Mutating an antibody Fv against an HTH cro/C1-type protein

The starting design was an antibody Fv that sat against one short, largely helical stretch of its target, an HTH cro/C1-type domain-containing protein from Bacillales. Every structure and binding outcome described here was predicted by computer, and none was measured.

The target sequence: MENMQLAQRIRAFRKLKGFTQQELAEKSGVSLALLGAVERGNRRADEQMLTKIAQCLGISLAELKSDL

The starting Fv: VH: EVQLVESGGGLVQPGGSLRLSCAASGFAFSLYNMNWVRQAPGKGLEWVGEIKRRFQNYTTHYAESVKGRFTISRDDSKNSLYLQMNSLKTEDTAVYYCAREVFEWLVALGINSGKDPWGQGTTVTVSS VL: DIVMTQTPLSLSVTPGQPASISCKSSQSLLDDDGETLLNWVLQKPGQSPQRLIYEASYRASGVPDRFSGSGSGTDFTLKISRVEAEDVGVYYCMQSLTPQTFGQGTKLEIK

Modelled complex:
């Protein structure tokens, strides 16, 4: 599913950059609970959340989404 | 192809020192955490220690049996991992292997590393 | 340190038959990201070790699909659906939380 692929990519880029979920949540302004749920595929990330995450990871939104 | 080649083993007296090297090729070495593992003659595998990748600040951890005597380092520009062994004891006699850490999340980024070998090993013998 | 206990320590199998190896850890192998840091390693006679399974159930590249890993928490299993002659060797489970630890090994032989 596209949502699960995106969830996996978010977690993978976070881990690649050496962030814990707490560190990324704090830097992006996304709650830890929401970030965790999104990474597990239990919640859908909206465009605003994805933009915040991409900015904190130092990648483009397009790179994060891989044109899913 | 992914390769890890250990070198620097040899015969040394108790209390001596040796420096082992592990040359990596065929993969993006800087993205991986690296480990040293040893095997005494006729025994099982024993973890020696690890060094984390750059994004995890090159943090090192050691088995209690070697803490304070062994130092792990890496040089990402040379794709090389090192083990400095000081104050060697007879129980340090073993074949020493380097191994890389593998995570499923690398696949999500298209980082497909091929086979996952350990090196061939280098033998350290500590004997009077 | 996390103690890893393998059973059996020795296994003799008729070619073509299944084999199963158990690994139990003294505490949960779940990391902070919810990943289970359990690996299976095979050392064939006279060879260096090779990783078969990482994160409890993922096969390393080039590992045949007759090998499968399962389990969670503290209780893990490696299965070989049909043992072949090239599968002989010593199988280790290993946890990769820090400090890492290995099980005692399970020697698999052909009957």
């Amino acid at each position: 599913m596209e949502n699960m692929q995106l969830a996996q990519r978010i977690r993978a880029f976070r881990k690649l950059k050496g962030f814990t979920q707490q560190e990324l949540a704090e830097k992006s302004g996304v709650s830890l609970a929401l970030l965790g749920a999104v990474e597990r595929g239990n919640r859908r990330a909206d465009e605003q959340m994805l933009t915040k995450i991409a900015q904190c990871l130092g990648i483009s939104l397009a790179e994060l989404k891989s044109d899913l | 192809e992914v390769q890890l080649v250990e070198s620097g083993g040899g015969l040394v007296q108790p209390g001596g020192s040796l420096r082992l090297s592990c040359a990596a090729s065929g993969f993006a070495f800087s993205l991986y955490n690296m480990n040293w593992v040893r095997q005494a003659p006729g025994k099982g595998l024993e973890w020696v220690g690890e060094i984390k990748r750059r994004f995890q600040n090159y943090t090192t951890h050691y088995a209690e049996s070697v803490k304070g005597r062994f130092t792990i380092s890496r040089d990402d520009s040379k794709n090389s991992l090192y083990l400095q062994m000081n104050s060697l004891k007879t129980e340090d006699t073993a074949v020493y292997y380097c191994a890389r850490e593998v995570f499923e999340w690398l696949v999500a980024l298209g980082i497909n590393s091929g086979k996952d070998p350990w090196g061939q090993g280098t033998t350290v013998t500590v004997s009077s | 340190d996390i103690v890893m206990t393998q059973t059996p320590l020795s296994l003799s199998v008729t070619p073509g038959q299944p084999a199963s190896i158990s690994c139990k850890s003294s505490q949960s192998l779940l990391d902070d990201d919810g990943e289970t840091l359990l690996n299976w390693v095979l050392q064939k006679p006279g060879q260096s070790p090779q990783r078969l399974i990482y994160e409890a159930s993922y096969r390393a590249s080039g590992v045949p699909d007759r090998f499968s890993g399962s389990g969670s928490g503290t209780d893990f299993t490696l299965k070989i659906s049909r043992v072949e002659a090239e599968d002989v060797g010593v199988y280790y489970c290993m946890q990769s939380l820090t400090p890492q630890t290995f099980g005692q090994g399970t020697k698999l032989e052909i009957k």

Binder residues carry H: or L: for the heavy or light chain and are numbered sequentially along each; residues without a prefix are the target's. In CDR-H3, H:Trp105 and H:Leu109 covered Ala12 and Leu16, while H:Ala108 met Gln8 and Arg9. CDR-H2 reached the end of the helix through H:Arg53 and H:Phe55. In CDR-L1, the acidic L:Asp33 and L:Glu35 faced a basic cluster of Arg11, Arg14 and Lys15. Each variant was made from, and compared with, the best design so far, which we will call the template.

The first variant was H:Gln56Phe + H:Trp105Tyr + H:Ala108Ile. The glutamine had no lasting contact, the tryptophan lay against Ala12, Lys15 and Leu16, and the alanine touched Gln8 and made a backbone hydrogen bond to Arg9. This variant showed better predicted binding and became the template. The tyrosine kept the tryptophan's partners, the isoleucine lost the hydrogen bond but added Ala12, and the phenylalanine found no regular partner. Meanwhile L:Glu35 gained a salt bridge to Arg11 and L:Asp33 lost one to Lys15. Fuller coverage of Ala12 may have helped, but no single mutation can take the credit.

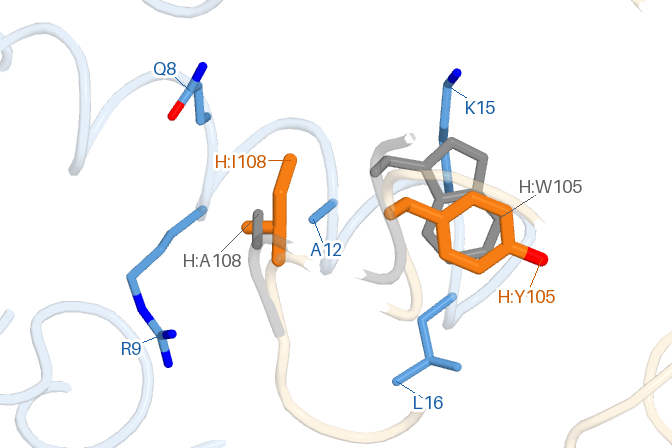
H:Trp105Tyr and H:Ala108Ile beside Gln8, Arg9, Ala12, Lys15 and Leu16, with old side chains gray, new ones orange and target residues blue. In every panel, a dashed line is a polar contact in that particular model; the description keeps to bonds found in a majority of the models.

L:Glu35Ser removed the carboxylate that paired with Arg11 and Lys15. With it engineered in, the target was predicted to find the Fv a looser partner. Serine managed only a hydrogen bond to Lys15, probably a poor substitute for a negative charge between basic side chains.

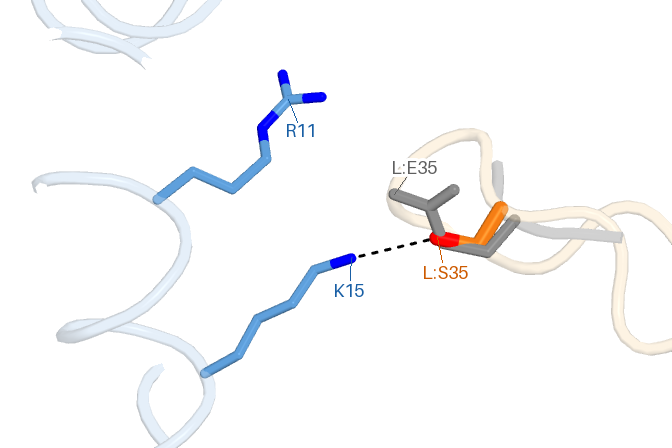
L:Glu35Ser with Arg11 and Lys15.

H:Arg53Asn replaced an arginine that rested on Leu16 and hydrogen-bonded to its backbone. What this did to computed binding was improve it, and the mutation joined the template. The asparagine merely grazed Leu16. Across the interface, L:Asp31 and L:Asp33 now formed salt bridges with Lys15, although L:Glu35 let go of Arg11 and L:Asp33 came near the like-charged Glu39. Taking a long, positive side chain away from a basic surface may have been worth more than the lost hydrogen bond.

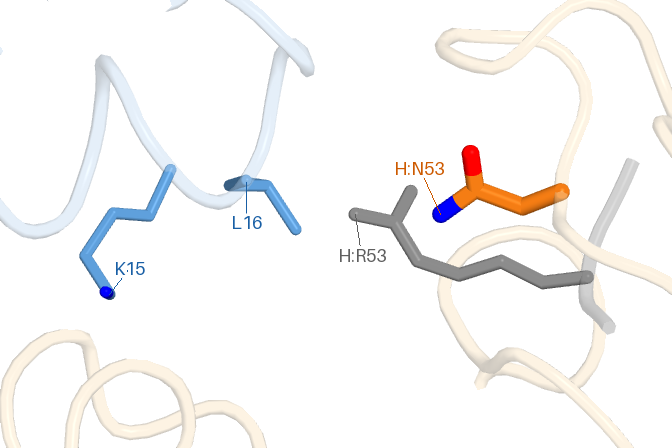
H:Arg53Asn with Lys15 and Leu16.

In H:Phe103Tyr + H:Ile111Leu + L:Glu35Asp, the original phenylalanine had no stable contact, the isoleucine leaned on Leu16, and the glutamate by now only brushed Lys15. When these were introduced, what we saw in the prediction was essentially steady binding, so the template stayed. Leucine still met Leu16, and aspartate formed a salt bridge with Lys15. These conservative changes may each have been tolerated, or their effects may have cancelled.

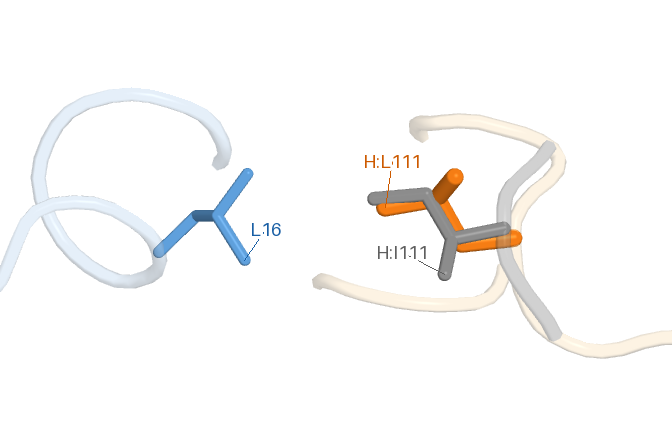
H:Ile111Leu next to Leu16.

H:Ile108Leu changed only the branching of a side chain seated on Gln8 and Ala12. Once the binder took it on, the result was a large loss of predicted binding. Leucine touched Gln8 and Arg9 and left Ala12. Isoleucine branches close to the backbone, and that shape probably filled the space over the small alanine better.

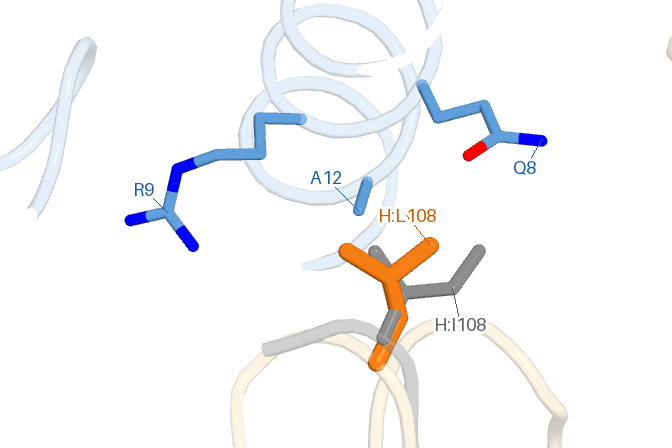
H:Ile108Leu with Gln8, Arg9 and Ala12.

Next came H:Phe55Ser + H:Leu109Trp + H:Ile111Leu. The phenylalanine had lain along Lys17, the leucine against Ala12, Phe13 and Leu16, and the isoleucine against Leu16. This variant showed far poorer modelled binding and could not be placed reliably on the target. Tryptophan may have been too bulky for the leucine's place on the helix, though that mutation was not tested alone.

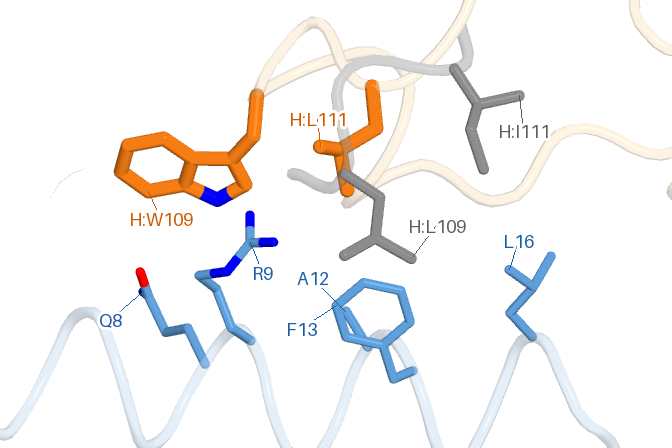
H:Leu109Trp and H:Ile111Leu laid onto the template's pose, with Gln8, Arg9, Ala12, Phe13 and Leu16.

H:Tyr105Leu + H:Ile111Thr + L:Glu35Met altered the ring over Ala12, Lys15 and Leu16, the isoleucine on Leu16, and the glutamate at the edge of Lys15. The target was expected to find this Fv a much looser partner. No trustworthy arrangement of the complex emerged, so we can only suspect that smaller side chains left Leu16 poorly covered.

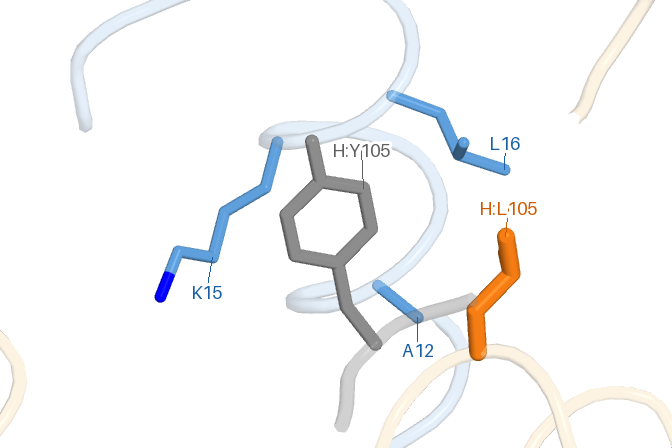
H:Tyr105Leu with Ala12, Lys15 and Leu16.

In H:Leu31Ile + H:Phe55Trp + L:Asp33Gly, the leucine had skimmed Leu16 and the phenylalanine had touched Lys17. The aspartate, though near Glu39, had salt bridges to Arg14 and Lys15 and a backbone hydrogen bond to Arg11. The effect on predicted binding was to reduce it sharply, leaving the Fv's position uncertain. Glycine offers no charge and can loosen a loop, which makes it a plausible cause, but the other mutations may have contributed.

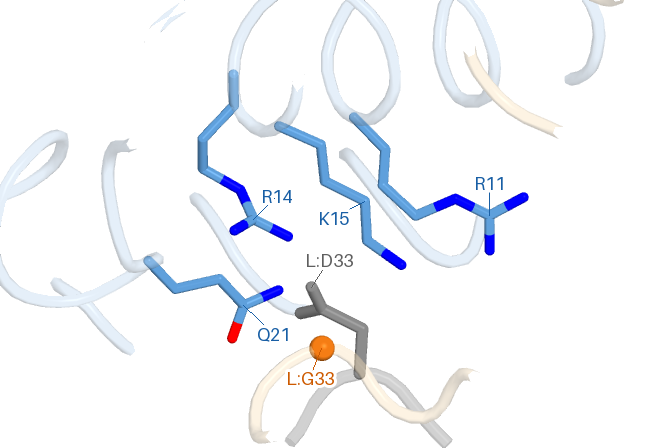
L:Asp33Gly with Arg11, Arg14, Lys15 and Gln21.

H:Phe56Ile + H:Ile111Trp + L:Asp33Phe replaced the same salt-bridging aspartate, the isoleucine on Leu16, and a phenylalanine that in this template rested on Gly18. On introducing them, we saw much looser computed binding, with no dependable structure to inspect. Losing the charge pairs while adding large rings could have spoiled both electrostatics and fit.

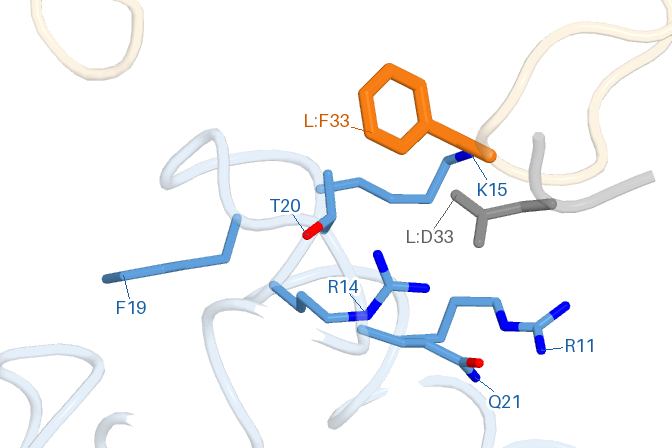
L:Asp33Phe laid onto the template's pose, with Arg11, Arg14, Lys15, Phe19, Thr20 and Gln21.

H:Phe55Gly took away the entire side chain that lay along Lys17. The predicted result was no real change in binding, and the template kept its phenylalanine. Glycine made only glancing contact with Leu16, Lys17 and Gly18. Apparently the ring contributed little overall, a reminder that a residue can touch the target without doing much work.

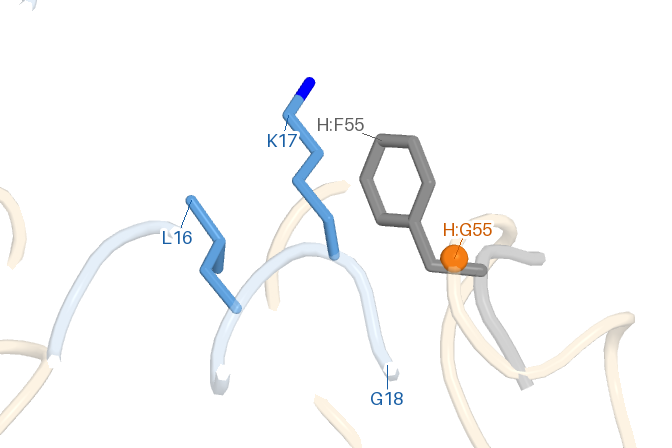
H:Phe55Gly with Leu16, Lys17 and Gly18.

H:Asn53His + H:Gly114Leu changed an asparagine that just reached Leu16 and a glycine with no persistent target contact. The variant showed far poorer predicted binding. Yet histidine settled against Leu16, L:Asp33 added packing against Lys15, and the leucine found no partner, so the contacts do not explain the loss. Perhaps CDR-H3 needed the backbone freedom of glycine.

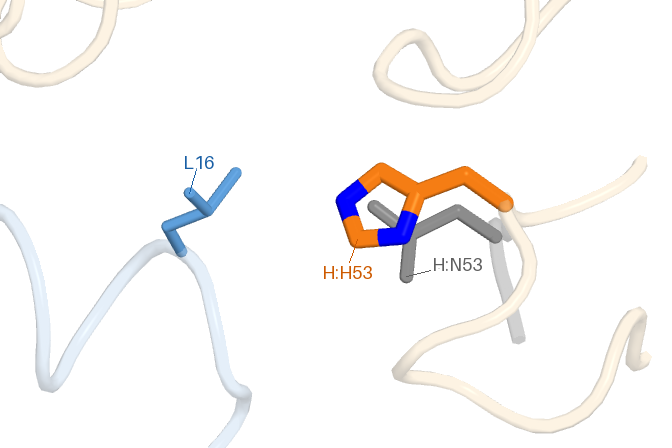
H:Asn53His next to Leu16.

H:Glu101Gln + L:Gln100Ser involved residues in CDR-H3 and CDR-L3, neither in regular contact with the target. With both engineered in, the target was predicted to find the Fv a tighter partner, and this became the template. The new residues made no regular contact either. An indirect effect on loop shape is possible, but the contacts give no reason for the gain.

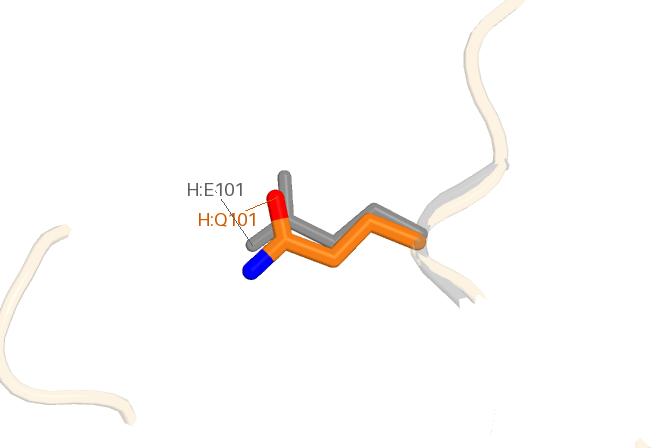
H:Glu101Gln, with no target residue near enough to draw.

H:Phe55Gln + H:Tyr105Trp replaced the ring on Lys17 and restored the starting tryptophan where tyrosine covered Ala12, Lys15 and Leu16. What this did to modelled binding was reduce it greatly, and no reliable complex was obtained. Since glycine had been tolerated at H:55, tryptophan may have fitted poorly in the altered CDR-H3, although the glutamine cannot be cleared.

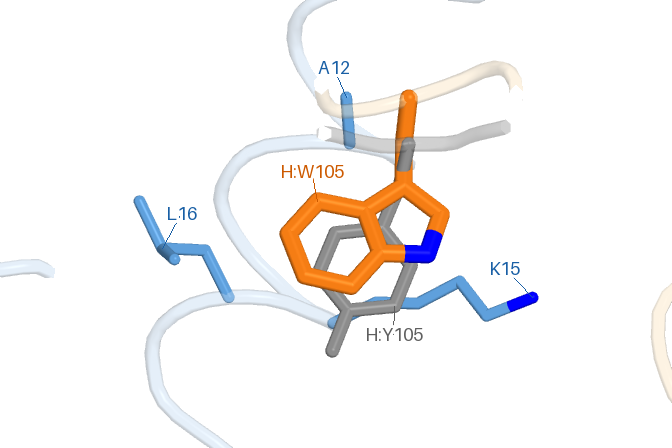
H:Tyr105Trp with Ala12, Lys15 and Leu16.

H:Tyr105Leu then appeared alone, again removing the ring from Ala12, Lys15 and Leu16. What we saw was far looser predicted binding. Leucine reached the same residues, and some contacts were gained elsewhere, including a salt bridge from L:Glu35 to Lys15, but H:Ile111 came away from Leu16. The flat tyrosine ring probably supplied a fit, and a support for neighbouring side chains, that leucine could not.

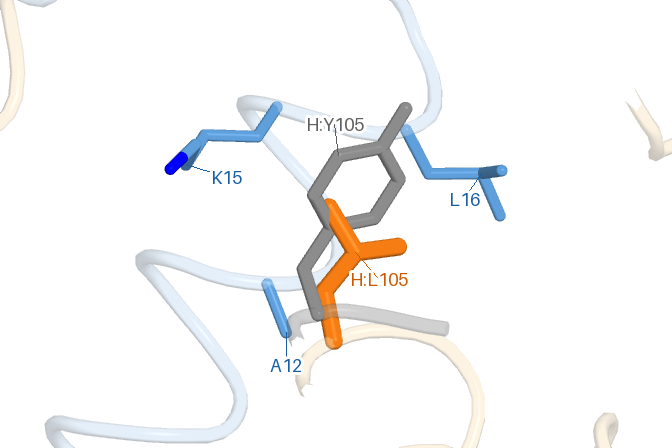
H:Tyr105Leu beside Ala12, Lys15 and Leu16.

H:Asn53Tyr + H:Tyr105Lys + L:Glu35Gly changed that tyrosine together with the light contacts of the asparagine on Leu16 and the glutamate on Lys15. When the binder took these on, the result was a severe loss of computed binding, with no clear placement on the target. Adding a positive charge and removing a negative one near Lys15 would plausibly have compounded the loss of the ring.

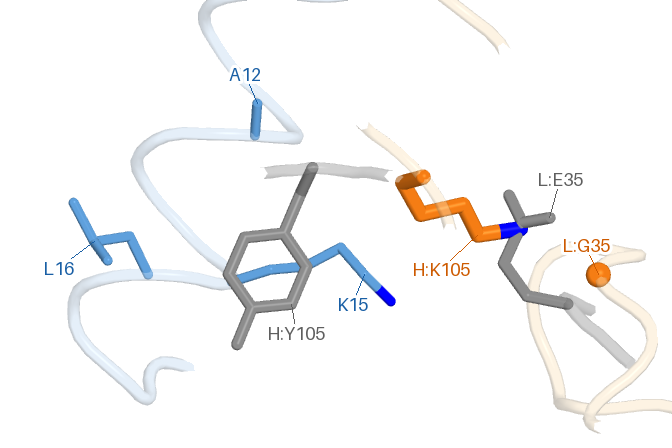
H:Tyr105Lys and L:Glu35Gly laid onto the template's pose, with Ala12, Lys15 and Leu16.

In H:Asn33Thr + H:Ile111Leu, the asparagine had no settled contact and the isoleucine lay on Leu16. This variant showed poorer predicted binding. Threonine also lacked a partner and leucine kept Leu16, so the contacts reveal little. The same leucine had appeared in a neutral variant, which hints at the threonine, but the accompanying residues differed.

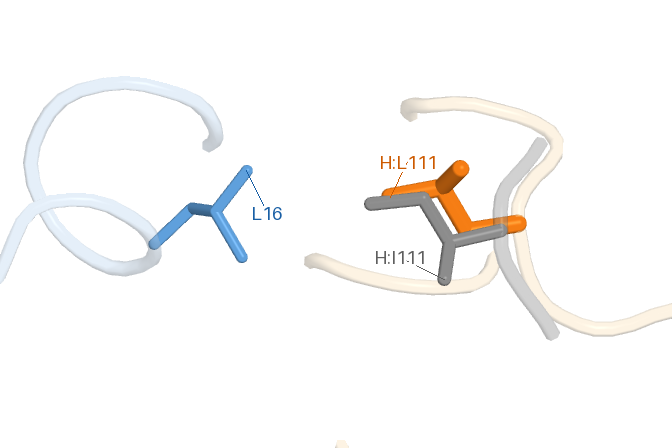
H:Ile111Leu beside Leu16.

H:Leu31Ile + H:Asn53Gln + H:Phe55Leu altered two residues at the fringe of Leu16 and the ring on Lys17. The target was expected to find this a far looser partner. Isoleucine and leucine kept their predecessors' contacts, while glutamine drifted from Leu16, and Lys15 exchanged its salt bridge with L:Asp31 for one with L:Glu35. The short asparagine may have suited CDR-H2 especially well, but these small shifts hardly account for so large a drop.

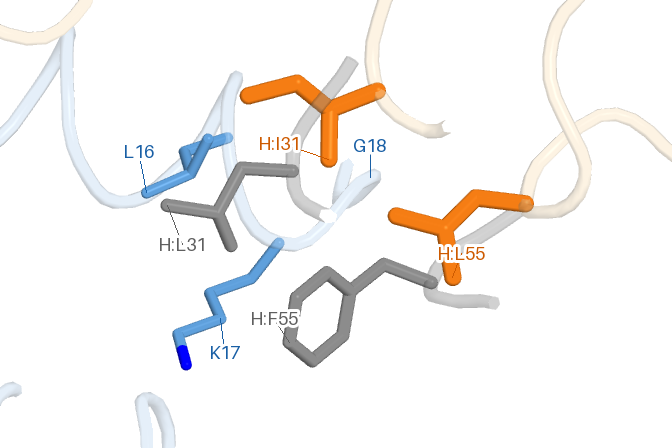
H:Phe55Leu and H:Leu31Ile with Leu16, Lys17 and Gly18.

H:Ile111Pro replaced the isoleucine resting on Leu16. Its effect on predicted binding was a steep reduction, and the complex could not be modelled with confidence. Proline restricts the backbone and lacks an amide hydrogen, so it may have distorted the loop carrying the main hydrophobic contacts.

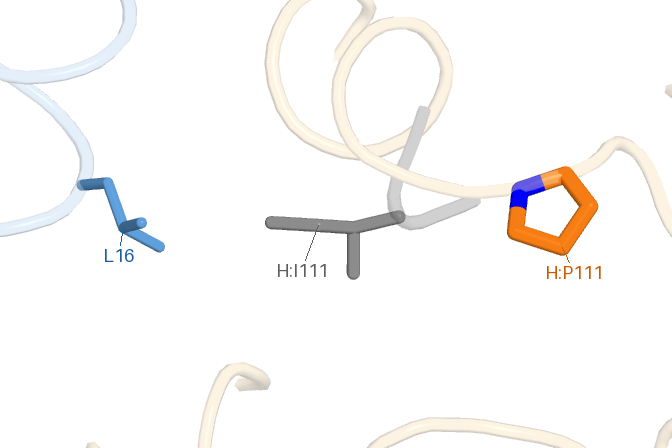
H:Ile111Pro laid onto the template's pose, with Leu16.

The best design overall therefore carried H:Arg53Asn + H:Gln56Phe + H:Glu101Gln + H:Trp105Tyr + H:Ala108Ile + L:Gln100Ser. It was predicted to bind far better than the start, with a confidently modelled interface.

Its sequence: VH: EVQLVESGGGLVQPGGSLRLSCAASGFAFSLYNMNWVRQAPGKGLEWVGEIKNRFFNYTTHYAESVKGRFTISRDDSKNSLYLQMNSLKTEDTAVYYCARQVFEYLVILGINSGKDPWGQGTTVTVSS VL: DIVMTQTPLSLSVTPGQPASISCKSSQSLLDDDGETLLNWVLQKPGQSPQRLIYEASYRASGVPDRFSGSGSGTDFTLKISRVEAEDVGVYYCMQSLTPSTFGQGTKLEIK

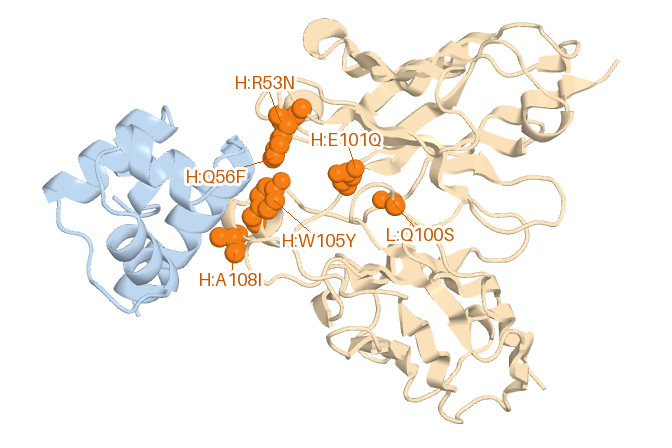
The whole final complex, with the target pale blue, the binder pale orange and side chains that differ from the start as orange spheres.

So what does this target want from a binder? The predictions favor a closely fitted hydrophobic surface over Ala12, Phe13 and Leu16, made by tyrosine at H:105, beta-branched isoleucine at H:108, leucine at H:109 and an aliphatic residue such as isoleucine at H:111. The evidence is clearest at H:105 and H:108, where even leucine was very costly. They also favor acidic CDR-L1 residues facing Arg14 and Lys15, chiefly L:Asp31 and L:Asp33, although the only acid mutated alone was L:Glu35, in an earlier template. At the rim, H:Phe55 on Lys17 looked dispensable, H:Phe56 covered Gly18, and asparagine was preferred to arginine at H:53. The predictions argue against proline at H:111 and, less directly, against oversized rings in the hydrophobic patch, lost acids in CDR-L1 and added positive charge near the basic helix.